# Reshaping a nanobody interface with ketosteroid isomerase

The surface of ketosteroid isomerase covered by this nanobody had three parts: an exposed loop, a helix carrying both charged and oily side chains, and a hydrophobic patch near the C terminus.

Target sequence: MTEQISADKISRAVRAYFLAIRAMDADAFANTFAEDGTTCDPMGTPSIAGRDGIREFLSSICKNFKSVGLTEESIFVAGNGAAVKWTGKGTSANGKEVRFEGIDVFEVNQDGKIQNVWAYWNPAEMIAQL

Starting nanobody: EVQLVESGGGLVKPGGSLRLSCAASGRTFSRYAMAWFRQAPGKEREFVSAIDWDGSTEYADSVKGRFTISRDNAKNSLYLQMNSLRAEDTAVYYCAASAWTLLGRDADLFAYWGQGTLVTVSS

Backbone model:
Amino acid sequence: MTEQISADKISRAVRAYFLAIRAMDADAFANTFAEDGTTCDPMGTPSIAGRDGIREFLSSICKNFKSVGLTEESIFVAGNGAAVKWTGKGTSANGKEVRFEGIDVFEVNQDGKIQNVWAYWNPAEMIAQL
Amino acid sequence: EVQLVESGGGLVKPGGSLRLSCAASGRTFSRYAMAWFRQAPGKEREFVSAIDWDGSTEYADSVKGRFTISRDNAKNSLYLQMNSLRAEDTAVYYCAASAWTLLGRDADLFAYWGQGTLVTVSS
């Protein structure tokens, strides 16, 4: 009897998360999470719980950009989660281009929904490019 | 959707005091960086003060020592206590919010804005 979620299911959840951000689709983004899912983004700030708050979070970020997205460069699956090195790029509302990077850590539940995210990156380094 | 509504503006004499309030909607007020900006007639909007989620504050040099920003996360409210008011403080004051930590004073860093409240300092 396996108690663990499959690596394929974890990888699909992680890729859906990044795809939703590239699409700048806050509804799709929130739906990649469990209903009671949480994100701490960046680490050091209060976490956000629940799909409504998570939807609001991506929506607010997207207002700063004409386009923005993260690319999952490496996905390391273990247990019920993954660590992901990503790179980001965006074009701000006034046309400036930014590049940034970070690592996100994910926990994925048995339904293949993201239960927790811990995002390791420094938004100040991105904002300094604007 | 986050909505911000300012109140507390009005007419006050030089040297007087006024307290502005901003009521915020939304699920994540305690996570936002919050700020006050102002715009005088014929001028560009300028930074006044900001407060981050952890209570860290910044002030424009022109208001330091006279204005105090504060927040009440239980009431989803932001405040600006304005003392020793001067004629040059006359402006429409705007409440603003950002999902980022407080990273700078540029208005473009703030995603949500209220409609403003007028403060007139006149004898």

Every verdict on binding here came from scoring the interface of a predicted structure, so neither structures nor outcomes were measured. Each mutant was compared with the incumbent, the best design up to that point. Residues are numbered sequentially along each chain, not by an antibody scheme.

## CDR1 and CDR3 along the target helix

Y32H/A99M was predicted to bind far more weakly than the starting design. Binder Y32 had hydrogen-bonded to target E56, and binder A99 had rested against target F57. The mutant could not be placed reliably. Histidine may have fallen short of the carboxylate, or methionine may have crowded the helix.

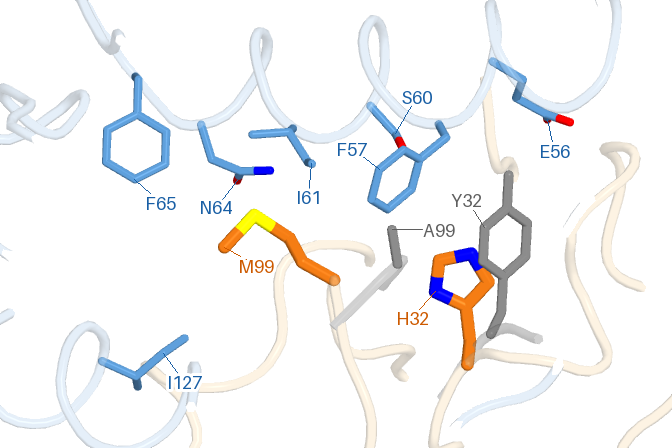
Y32H/A99M beside target E56, F57, S60 and I61, with old side chains in gray, new ones in orange and target residues in blue. These views use one predicted model apiece and draw its polar contacts as dashes; the text goes by what most predictions agree on, which may be fewer bonds.

For R31L/D108G, the predicted effect was strongly negative. Binder R31 had hydrogen-bonded to target T45 and the backbone of target D41, while the backbone of binder D108 had bonded to target N64. No dependable complex emerged. A leucine side chain cannot donate hydrogen bonds, and glycine loosens a loop, so either swap could have contributed.

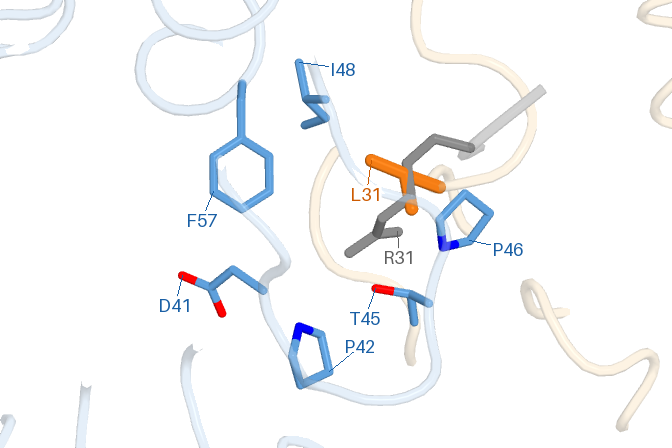
R31L with target D41, T45, P46 and I48.

R27K/A111L was a much poorer predicted binder. Binder R27 had formed a salt bridge with target D52, and the small binder A111 had sat against target S60 and K63. Leucine might have been too bulky there, but the mutant's position was uncertain and the swaps were not separated.

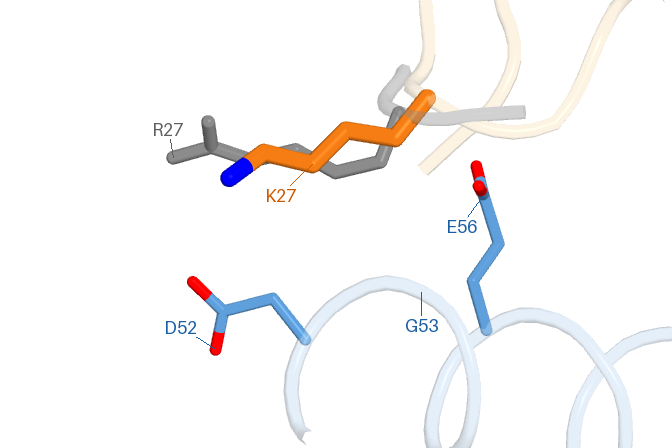
R27K near target D52, G53 and E56.

R27H/W100V was predicted to bind about as well as the incumbent and was not kept. Binder H27 preserved a backbone hydrogen bond to target E56 but lost the salt bridge. Binder W100 had spread across target I61, F65, W121, P123, M126 and I127 and bonded to target N64, whereas valine reached only I127. The contacts did not explain why so much lost packing made so little difference.

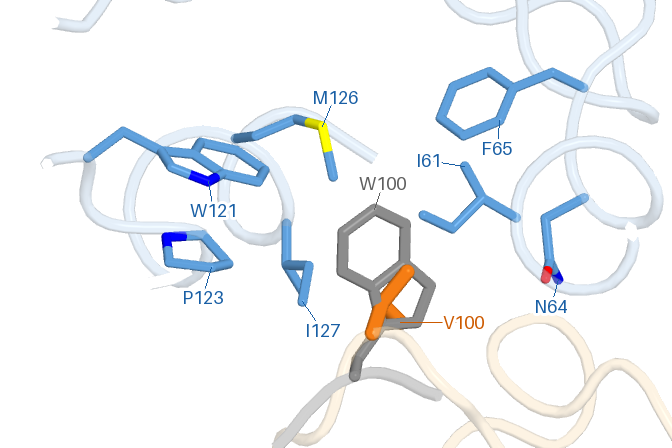
W100V among target I61, F65, W121, P123, M126 and I127.

## CDR1 at the target loop

R31K/L109I was predicted to bind worse. Binder I109 touched target I127, as leucine had. Binder K31 kept the hydrogen bonds to target D41 and T45, but its packing moved from target T45, P46 and I48 to I48 and F57. Lysine may have fitted the loop less well than arginine's broad, flat tip, although the isoleucine could also have mattered.

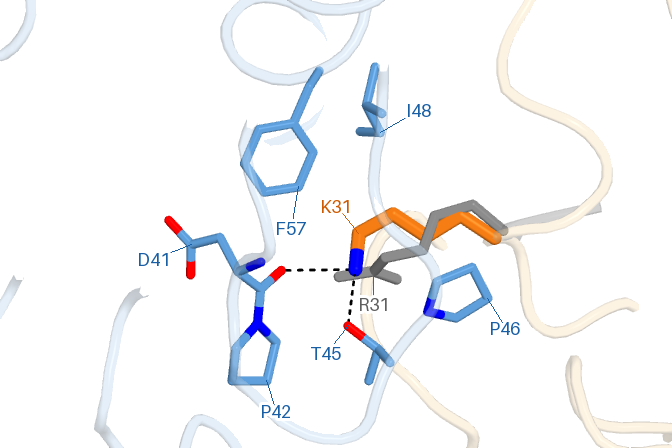
R31K beside target D41, T45, I48 and F57.

R31N, made alone, had a negative predicted effect. The shorter asparagine bonded to the backbone of target P46 and touched target I48, but no longer reached D41 or T45. Other contacts shifted too: binder L109 gained a backbone bond to target N64, binder W100 lost its bond there, and binder A99 left target F57. A polar group without arginine's length and charge appeared insufficient.

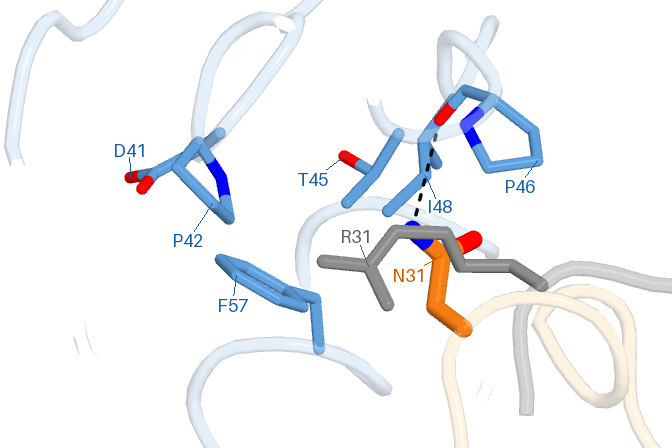
R31N with target D41, T45, P46 and I48.

R31L/Y112W was predicted to bind much more weakly, leaving the starting design as the incumbent. The swaps removed the hydrogen-bonding tip of binder R31 and enlarged the ring of binder Y112, which had lain against target S60 and K63. The modelled complex was too uncertain to show new contacts.

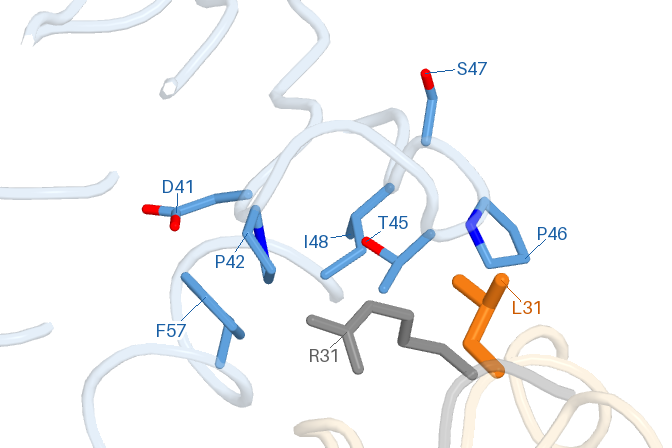
R31L alongside target D41, T45, P46, S47 and I48.

## The two ends of the target helix

R27K/E58D was predicted to bind more tightly and became the incumbent. Binder K27 still touched target D52 and kept the backbone bond to target E56, though the salt bridge disappeared. Binder position 58, in CDR2, had no consistent target contact before or after. The contacts offered no explanation, and neither swap could be credited alone. Since lysine was acceptable here, A111L became the likelier cause of the R27K/A111L result.

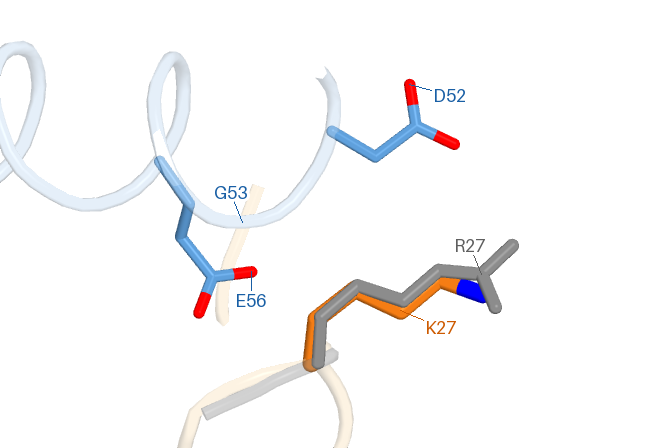
R27K facing target D52, G53 and E56.

A107S/A111S was a better predicted binder, and both swaps were carried forward. Binder position 107 made no steady contact in either form. Binder S111 retained alanine's packing against target S60 and K63 and added hydrogen bonds to target N64 and the S60 backbone. Serine supplies a hydroxyl with little extra bulk, which plausibly suited this polar stretch of helix, though its effect was not isolated.

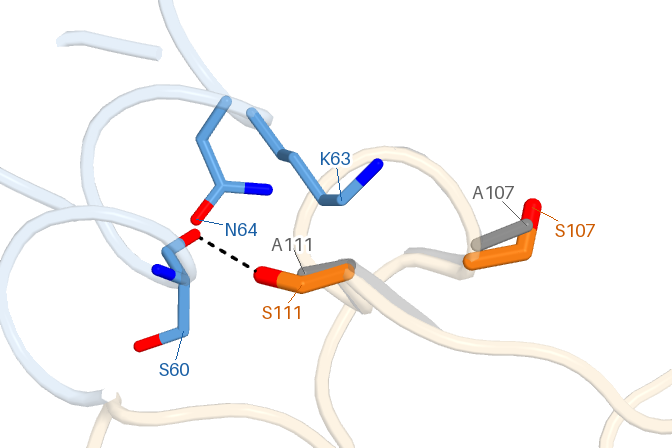
A107S/A111S with target S60, K63 and N64.

## The aromatic residues of CDR1 and CDR2

The predicted effect of R31Y/W53L was sharply negative. Binder R31 had hydrogen-bonded to the target loop while binder W53 covered target G44, T45 and P46. The mutant had no trustworthy placement, perhaps because both of these holds on the loop changed at once.

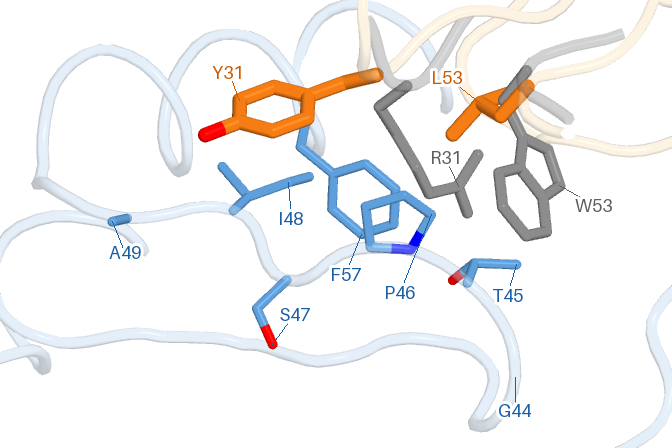
R31Y/W53L near target G44, T45, P46 and I48.

Y32E was predicted to bind far worse. Binder Y32 had hydrogen-bonded to target E56, and the swap replaced that partner with another carboxylate. Charge repulsion and loss of the ring were reasonable explanations, but the mutant's orientation was too uncertain to confirm either.

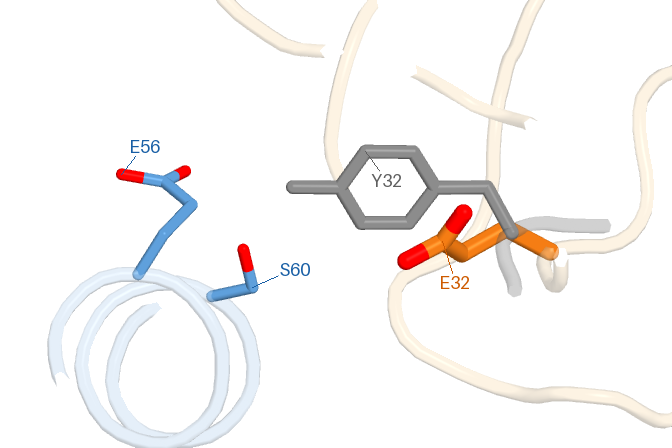
Y32E beside target E56 and S60.

## The edges of CDR3 and the target loop

With G104L, the nanobody was predicted to bind better, and this mutant became the incumbent. Binder G104 had made no steady contact, and leucine only grazed target I127. Meanwhile, binder R31 gained packing against target F57 and lost its contacts with target T45, and binder W53 lost target G44. Replacing a flexible glycine may have steadied CDR3 or adjusted how the nanobody sat, since the direct contact seemed too light to explain the gain.

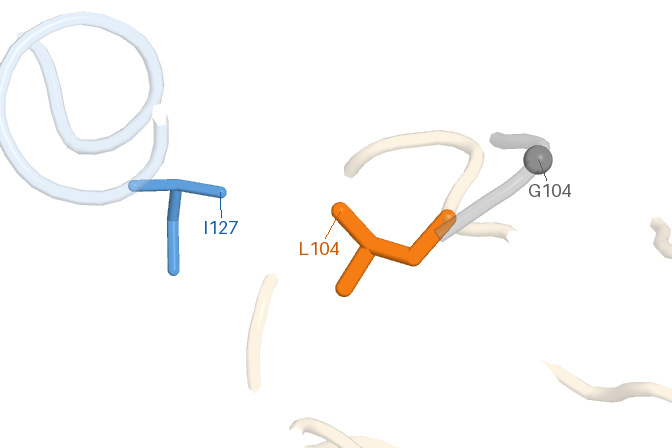
G104L next to target I127.

R31D/W53M was a far poorer predicted binder. In the incumbent, binder R31 had bonded to the backbone of target D41 and leaned on target I48 and F57, while binder W53 met target T45 and P46. No reliable arrangement was found for the mutant. Aspartate probably brought an unwelcome negative charge toward target D41, and methionine lacked a flat ring to lay against the proline.

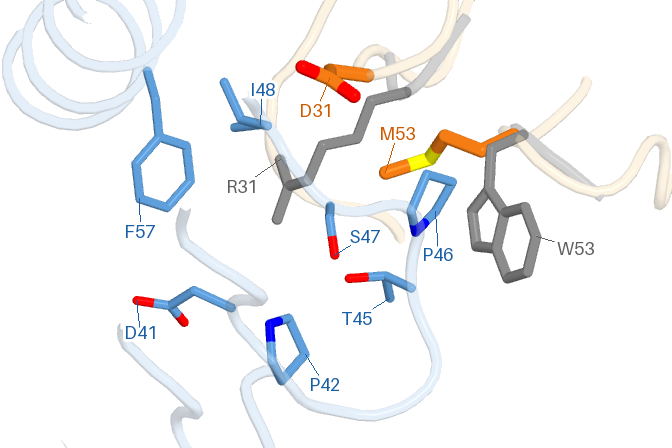
R31D/W53M laid onto the earlier design's pose, with target D41, T45, P46, I48 and F57.

D108N left predicted binding essentially unchanged and was not adopted. Aspartate and asparagine alike only brushed target N64 and N94, suggesting that charge mattered little at this peripheral binder position.

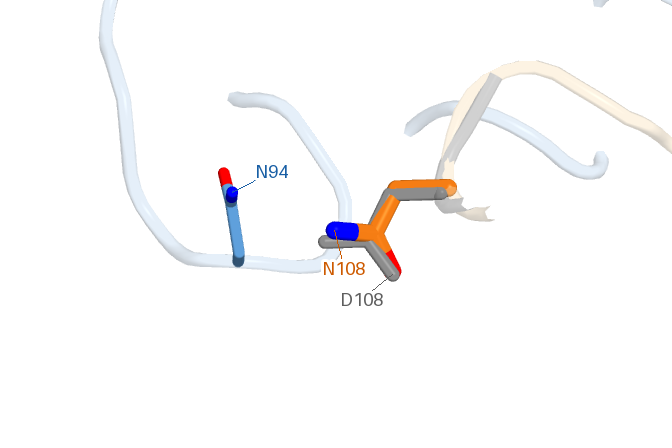
D108N near target N94.

R31L on its own was predicted to bind far more weakly. Leucine touched target P46 and I48 but lost target F57 and the hydrogen bond to the D41 backbone. A new contact between binder A99 and target I61 did not compensate. Hydrophobic packing alone seemed unable to replace arginine, so this swap may also have accounted for much of the loss in the earlier pairs containing it.

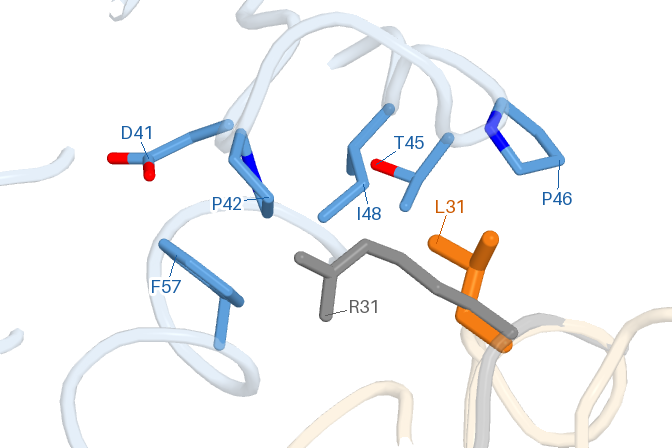
R31L among target D41, P46, I48 and F57.

## The charged rim of the target helix

For K27R/S111Q, the predicted effect was roughly neutral, and the incumbent stayed. Binder R27 regained the salt bridge to target D52 but lost the backbone bond to target E56. Binder Q111 exchanged a bond to the backbone of target S60 for one to target N64, while binder Y112 gained a bond to S60. These trades may have balanced. The tolerance of glutamine also suggested that size alone did not explain the earlier result with leucine at 111.

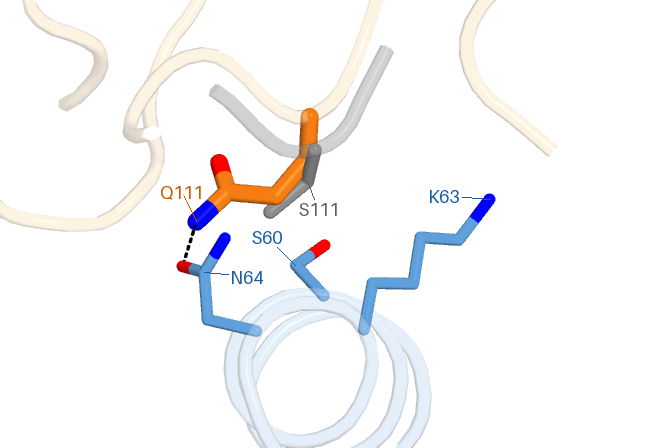
S111Q with target S60, K63 and N64.

## The whole interface

The best design overall carried R27K/E58D/G104L/A107S/A111S. It was predicted to bind far more tightly than the start, and its interface was modelled with confidence.

Final nanobody: EVQLVESGGGLVKPGGSLRLSCAASGKTFSRYAMAWFRQAPGKEREFVSAIDWDGSTDYADSVKGRFTISRDNAKNSLYLQMNSLRAEDTAVYYCAASAWTLLLRDSDLFSYWGQGTLVTVSS

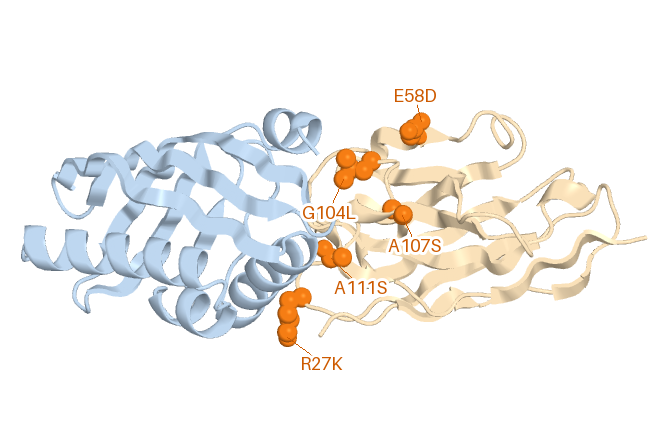
The final complex, with the target in pale blue, the binder in pale orange and the side chains that differ from the start as orange spheres.

The predictions most clearly favored arginine at binder position 31, where it could reach the backbone of target D41 while lying against target I48 and F57. They also favored tyrosine at binder position 32, hydrogen-bonded to target E56. Binder W53 covered the target loop, though it was only ever swapped together with R31. Binder W100 spanned the hydrophobic patch, yet valine was tolerated there alongside R27H, so extensive contact did not prove it essential.

Around that core, the predictions favored leucine over glycine at binder position 104. Paired swaps pointed more tentatively to a polar hydrogen-bonding side chain at 111 and allowed lysine, arginine or histidine at 27, with no need for a salt bridge. The changes to avoid, by these predictions, were any tested replacement of binder R31, an acid at 32 and, less certainly, leucine at 111 or either half of Y32H/A99M.